# Design review: a minibinder for a nuclear transport factor 2 family protein

The target was a nuclear transport factor 2 family protein from Pseudomonadota.

Target sequence: MHDHQAILTVLADYFNGLYTGDTELLRSVFDPDAALFAEIGGQSYHKRLDDYLEGVSQRESPEELGEPYQMKLLSLDVTHNIASARVHVPARGFNFYNYLTLLRRDGVWVIVNKTFADVPVRADRPESRA

Starting binder sequence: RHEAYELIEILENQLDQLDRANVSSSFKRRNKAKVRELIREAREAIGMPEEEYERKLKELKRQKQEVFDALMDQVPV

Predicted complex (target, then binder):
């Protein structure tokens, strides 16, 4: 019960960090050795936390672009000192689903892994190309 | 020469990703031009002697990865 609420706070900070581009807030919810993985359009994405945050610092955030806040938690499972969260992060023309693995260490919940996908909204419609 | 055709398919999908991304017009224009160049070079590579083909394809894959990484840095994953 206490752990569930602590994780919800971590996820709220994660969402706010993504939305505002706040790299200090994002760093506060990740383990320093966290890794991020995806396969998108046949291409591999693999970054360590520092490289990921560098990208965040170099771009305009969804908030700066005036995008609506649409990030939400889909499910959360907690077992002892580990947890798994599924979140939906549609932003910047992408439809991201992020699977987060969390660990409680020294009384603090942190994200240790993010594996994600960009899920097509309409896979059977052709897109214009130039 | 299967790998070159697969590379072209990936690059064509990457053009679609660039079109849909909410990023600056200059970023889109610059990176789409680069991807179209890579497609052209991949098609040309199909006719090269084997050693030259392998060397060219390795370089094209490296450049493809650079474009993908640049796009992913623009989006809030």
């Amino acid at each position: 019960m206490h752990d569930h609420q602590a994780i919800l706070t971590v996820l709220a900070d994660y969402f706010n960090g993504l939305y505002t581009g706040d790299t200090e807030l994002l760093r506060s919810v990740f383990d320093p050795d966290a890794a991020l993985f995806a396969e998108i359009g046949g291409q591999s994405y693999h970054k360590r936390l520092d490289d990921y945050l560098e990208g965040v610092s170099q771009r305009e955030s969804p908030e700066e672009l005036g995008e609506p806040y649409q990030m939400k938690l889909l499910s959360l499972d907690v077992t002892h000192n580990i947890a798994s969260a599924r979140v939906h992060v549609p932003a910047r023309g992408f439809n991201f689903y992020n699977y987060l693995t969390l660990l409680r260490r020294d009384g603090v919940w942190v994200i240790v892994n993010k594996t994600f996908a960009d899920v097509p909204v309409r896979a059977d419609r052709p897109e214009s190309r130039a | 020469r299967h790998e070159a055709y697969e590379l072209i398919e990936i690059l064509e999908n990457q053009l679609d990703q660039l079109d849909r991304a909410n990023v600056s017009s200059s970023f889109k224009r610059r990176n789409k031009a680069k991807v179209r160049e890579l497609i052209r070079e991949a098609r040309e590579a199909i006719g090269m002697p084997e050693e030259e083909y392998e060397r060219k394809l390795k370089e094209l894959k490296r450049q493809k990865q650079e474009v993908f990484d640049a796009l992913m840095d623009q989006v809030p994953v």

Nothing here was measured experimentally; all structures and binding effects were computational predictions.

## The helical face and its surroundings

The first candidate changed binder I to L at position 10, R to K at 20, R to E at 36 and V to R at 75, and was predicted to be severely damaging. Binder I10 had rested against target Q43, and V75 against target R92, F94 and F96. A positive charge may have suited the latter patch poorly, but the complex could not be modelled reliably, and no replacement was isolated. The starting design remained the running best.

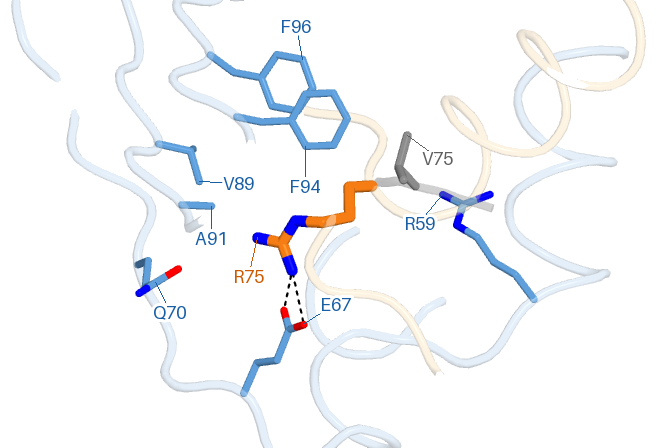
V to R at binder position 75, with the old side chain gray, the new one orange and target residues, including R59, F94 and F96, blue. Only one of the repeated predictions is pictured each time, with dashes for its possible hydrogen bonds; the text follows the consensus of the predictions, so the two can differ.

K to R at position 64 was predicted to be tolerated, without gain, and was not kept. Either long, basic side chain reached from the binder's third helix to touch and hydrogen-bond with target Q43.

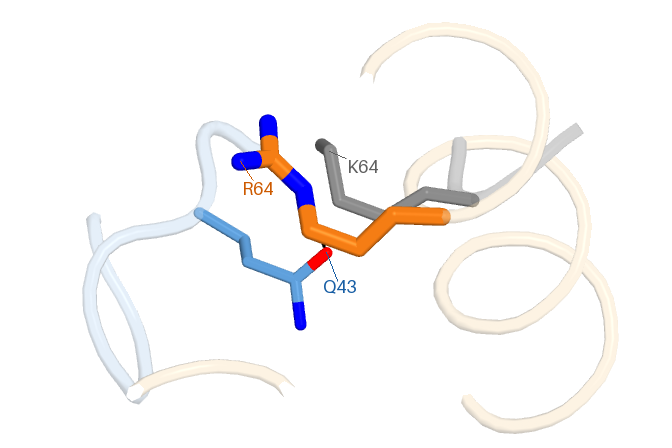
K to R at binder position 64, beside target Q43.

Combining I to S at position 10, D to Q at 19, R to K at 20 and F to Q at 68 gave a much poorer predicted binder, which was discarded. Binder F68 had lain against target I40, Q43 and Y45. Making both it and binder I10 polar plausibly removed useful hydrophobic surface, although no dependable model of the complex emerged to show this.

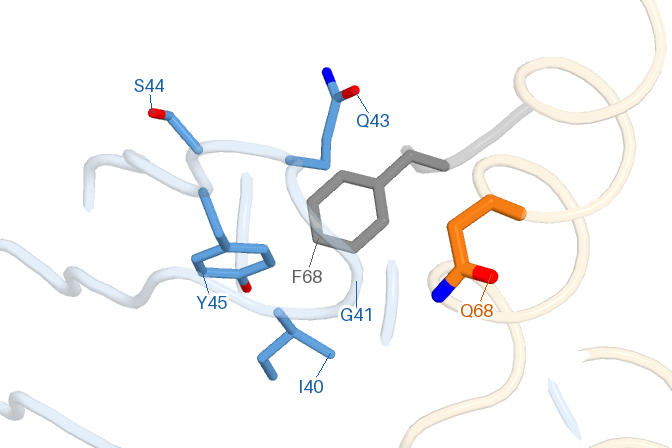
F to Q at binder position 68, with target I40, Q43 and Y45.

E to I at position 12 left predicted binding about the same and was not adopted. Neither side chain at this first-helix position engaged the target consistently.

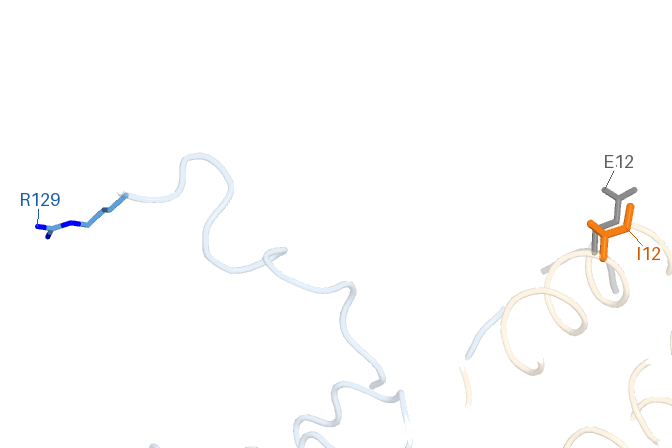
E to I at binder position 12, with target R129.

The next candidate carried I to L at position 10, D to P at 19, Q to R at 65 and V to K at 75, and was predicted to destabilize the complex greatly. Its placement on the target was uncertain. Proline may have disturbed the binder's first helix, and lysine again put charge where valine had met target F94 and F96. The running best was unchanged.

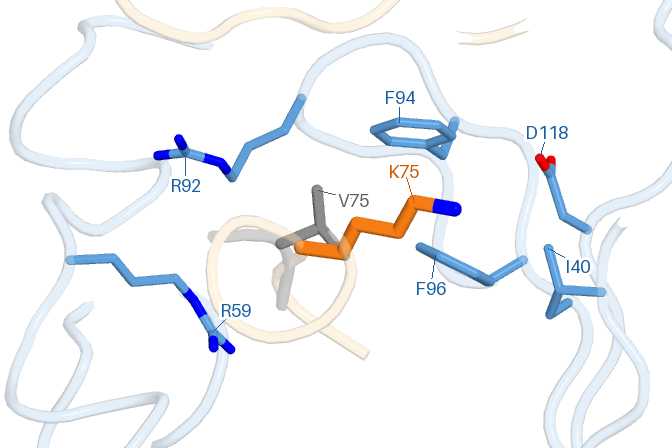
V to K at binder position 75, with target R92, F94 and F96.

## The surface around target F94

Q to M at position 17, paired with Q to R at 74, was predicted to be advantageous and became the running best. Binder Q17 had only grazed target I40, F94 and D118, whereas the flexible, nonpolar methionine settled against I40 and F94. Binder position 74 kept its backbone hydrogen bond to target R92.

Elsewhere, binder R20 gained contact with target F94 and a salt bridge to D118, and binder Q14 hydrogen-bonded to target Q43. Binder Q65, L71 and M72 lost contacts with target S44, F94 and F96, respectively. Closer engagement of the first helix may have explained the gain, but neither replacement was tested alone.

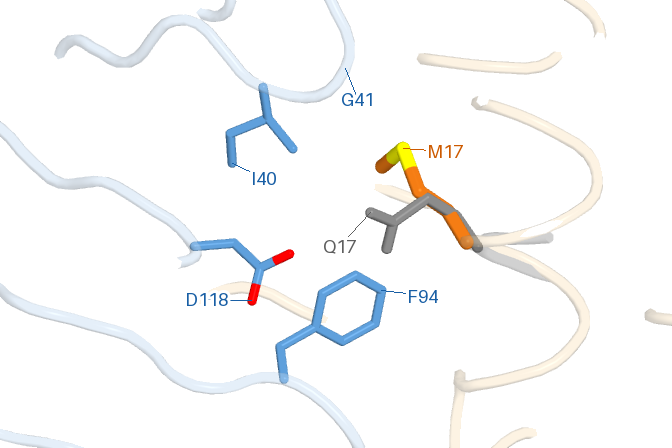
Q to M at binder position 17, with target I40, F94 and D118.

M to F at position 72 with V to E at 75 made a poorer predicted binder and was dropped. Binder M72 had touched target Y45, while the new ring met target I40, F94 and F96. Glutamate gave up valine's contacts with those two phenylalanines, and binder M17 also lost target F94. The cost could have come from the charge, the bulky ring or both.

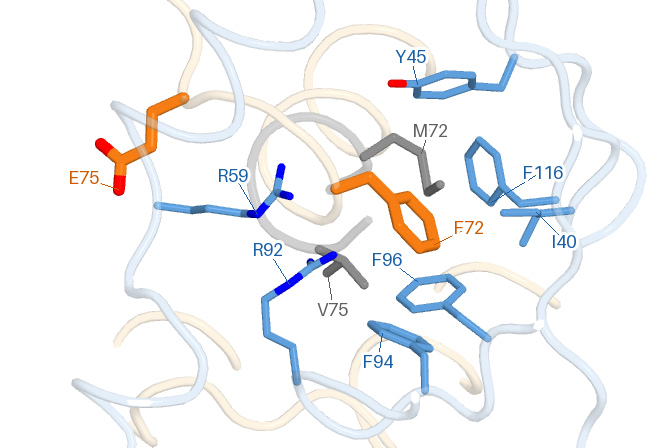
M to F at binder position 72 and V to E at 75, with target I40, Y45, F94 and F96.

## The binder's tail and first helix

P to V at position 76 was predicted to stabilize the complex substantially and was carried forward. In the binder's C-terminal tail, valine preserved proline's contacts with target Y45 and F116 and its backbone hydrogen bond to R59, while also reaching target Y52. Binder V75 gained contact with target R92, though binder M17 lost target I40. The branched side chain, on a less constrained backbone, probably fitted this aromatic cluster better.

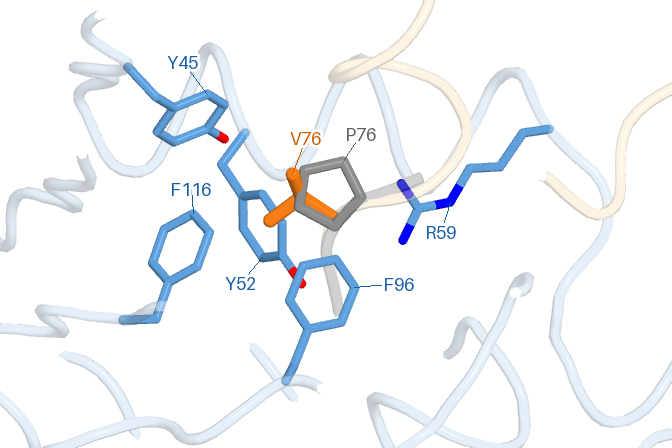
P to V at binder position 76, among target Y45, Y52, R59 and F116.

N to D at position 13 with G to A at 47 was predicted to be neutral and was not retained. Binder position 13 only brushed target G41 in either form, and position 47 had no lasting contact. New interactions of binder Q65 with target S44 and binder V77 with target L18 brought no evident benefit.

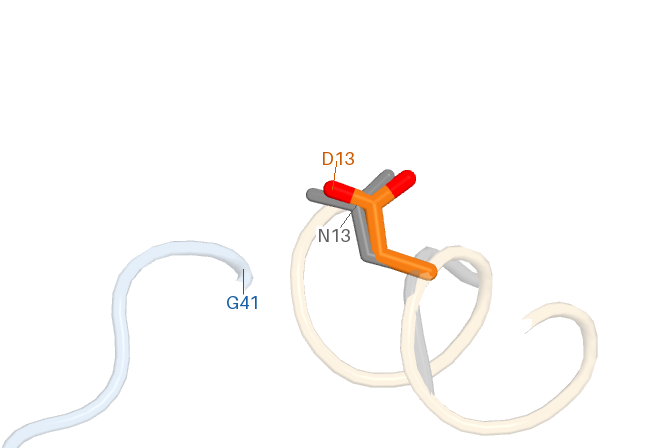
N to D at binder position 13, near target G41.

R to L at position 20 together with V to L at 76 was predicted to be highly damaging and was rejected. Binder L76 kept valine's contacts and added target F96. Binder L20, however, lost arginine's salt bridge to target D118, its hydrogen bond to the G93 backbone and its contact with F94. That loss was a plausible cause, though crowding in the tail could not be excluded.

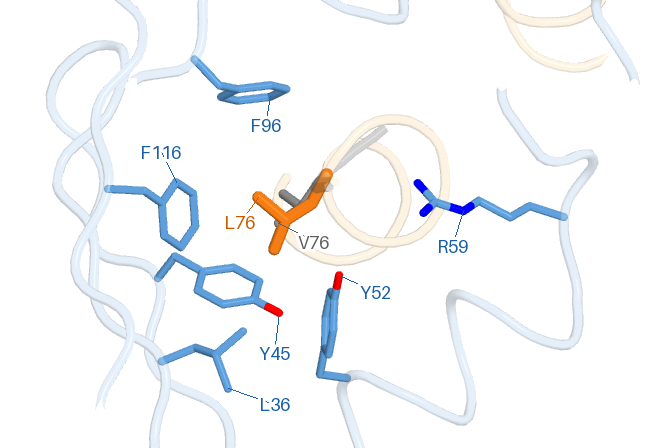
V to L at binder position 76, with target Y45, Y52, F96 and F116.

Changing R to S at position 20 and V to R at 76 produced a far poorer predicted binder, also rejected. Serine forfeited the same interactions of binder R20. Binder R76 stayed in the aromatic cluster and hydrogen-bonded to target Y45 and the Y52 backbone, but brought positive charge close to target R59. Repulsion may have compounded the loss at position 20.

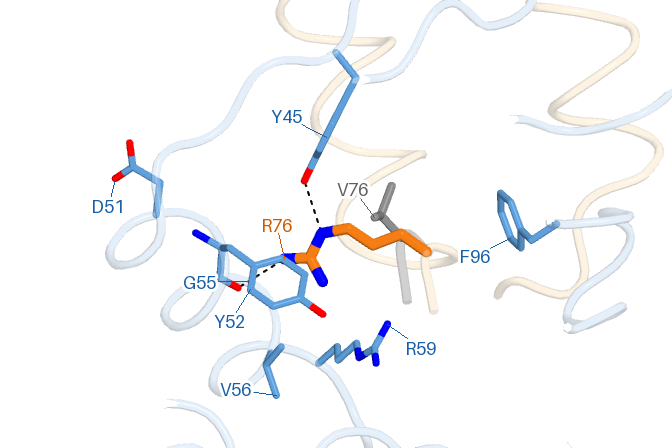
V to R at binder position 76, with target Y45, Y52 and R59.

## The target strand at Q43 and S44

A candidate with L to A at position 11, V to A at 35, K to A at 64 and Q to R at 65 was a better predicted binder and became the running best. Binder positions 11 and 35 had no regular target contact, and A64 surrendered lysine's hydrogen bond to target Q43. The longer binder R65 hydrogen-bonded to the backbone of target S44, which glutamine had only skimmed. Hydrogen bonds also appeared from binder N13 to the target G41 backbone and from the binder R74 backbone to target R59. The binder may have seated itself differently, but no single replacement could be credited.

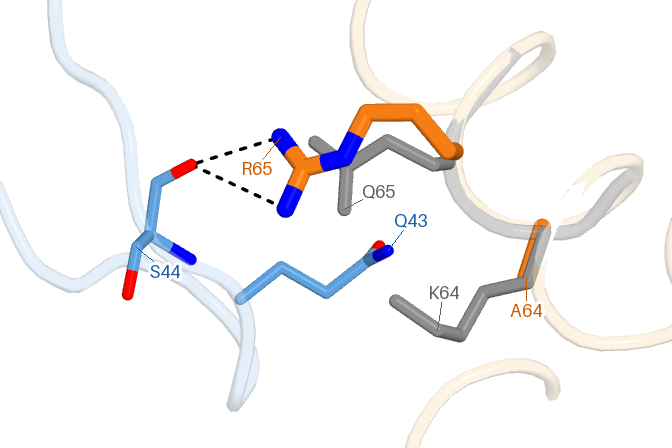
K to A at binder position 64 and Q to R at 65, beside target Q43 and S44.

## The tail and the end of the third helix

V to D at position 76 with V to G at 77 was predicted to be tolerated but was not kept. Binder D76 lost target F116, yet hydrogen-bonded to target Y45 and formed salt bridges with K47 and R59. Glycine shed valine's contacts with target P62, V89, A91 and F96, while its backbone bonded to target Y52 and K114. Polar gains may have offset nonpolar losses.

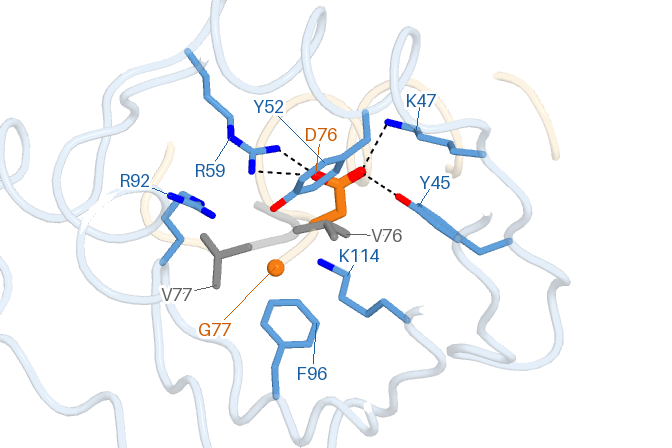
V to D at binder position 76 and V to G at 77, with target Y45, K47, Y52, R59 and K114.

L to M at position 71 made little difference to predicted binding and was set aside. Both nonpolar side chains made only marginal contact with target F94.

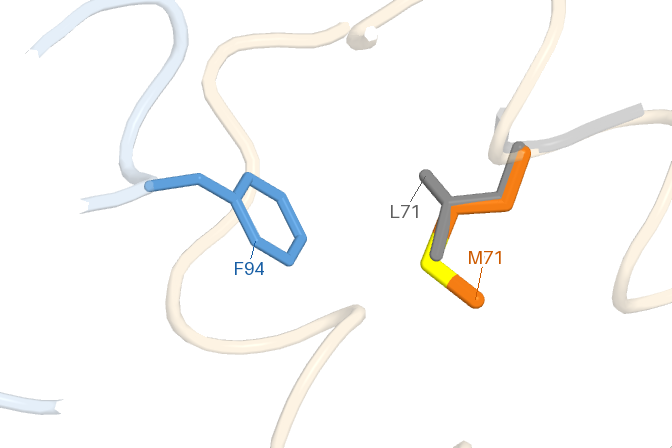
L to M at binder position 71, near target F94.

V to P at position 76 was predicted to destabilize the complex, so valine stayed. Restoring proline removed the contact with target Y52, while target R92 lost its contact with binder V75 and a backbone hydrogen bond from binder N22. This supported the earlier inference about the tail's fit.

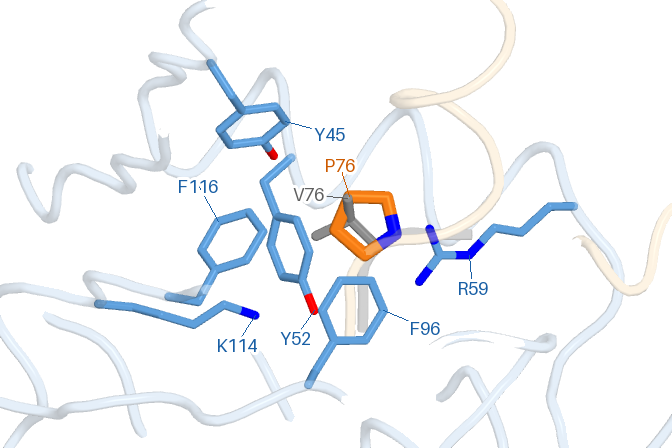
V to P at binder position 76, with target Y45, Y52, R59 and F116.

E to R at position 37 plus R to Q at 74 gave a comparable predicted binder and was not adopted. Binder position 37 lay outside the interface, and position 74 bonded to target R59 and R92 through its backbone with either side chain. This hinted that M17 had mattered more than R74 when they were introduced together.

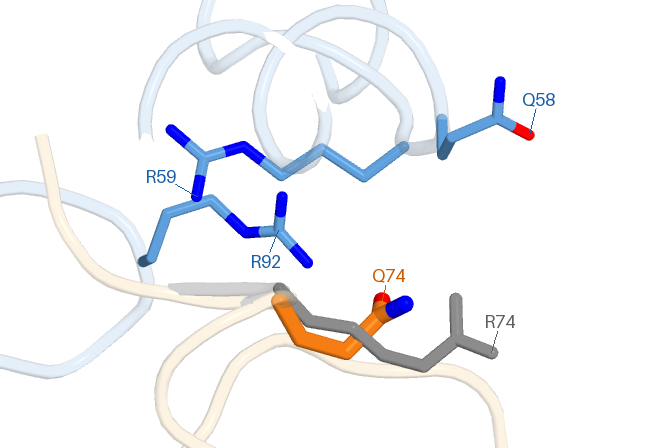
R to Q at binder position 74, with target Q58, R59 and R92.

## The target loop at G41

N to A at position 13 was predicted to be tolerated, leaving the running best unchanged. Alanine still touched target G41 but could not hydrogen-bond to its backbone, and binder M17 regained target I40. The bond appeared dispensable.

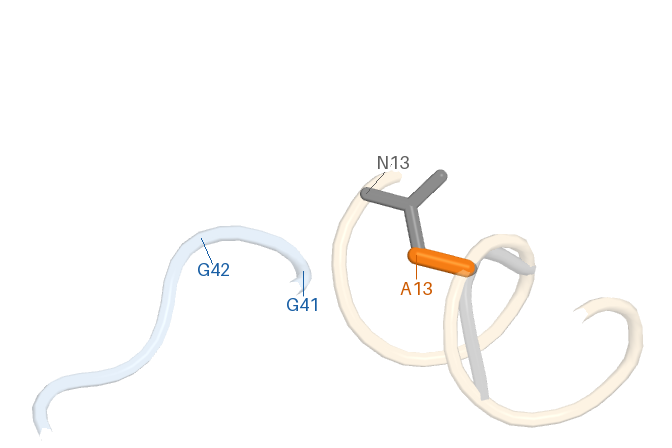
N to A at binder position 13, beside target G41 and G42.

## The interface as a whole

The overall best design combined L to A at position 11, Q to M at 17, V to A at 35, K to A at 64, Q to R at 65, Q to R at 74 and P to V at 76. It was a far better predicted binder than the start, with a confidently modelled interface.

Final binder sequence: RHEAYELIEIAENQLDMLDRANVSSSFKRRNKAKARELIREAREAIGMPEEEYERKLKELKRQAREVFDALMDRVVV

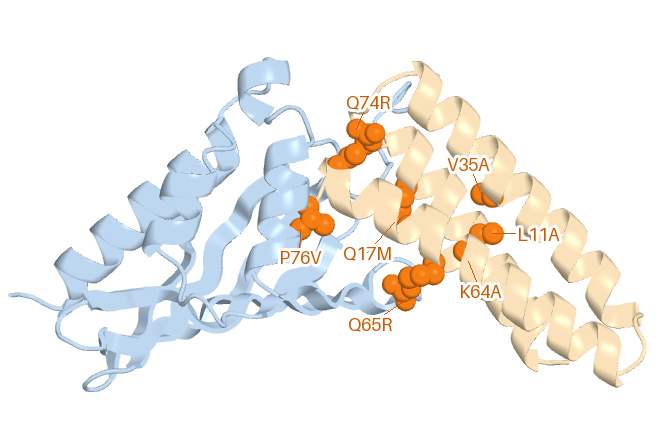
The final complex, with the target pale blue, the binder pale orange and side chains differing from the start as orange spheres.

The predictions favored compact nonpolar side chains at binder positions 75 to 77, most clearly V76 against target Y45, Y52 and F116, although D76 paired with G77 did about as well. Along the helices, the favored design placed aromatic F68 against target I40 and Y45, nonpolar M17 against target F94, and basic R20 beside target D118. Hydrogen bonds from binder N22 and the position 74 backbone to target R92, and from binder R65 to target S44, accompanied these contacts. Binder positions 12, 13, 64, 71 and 74 accepted the alternatives tried.

The predictions argued directly against proline at binder position 76. Less certainly, because these replacements always came with others, they also disfavored putting charge at position 75, giving up R20, or making I10 and F68 polar.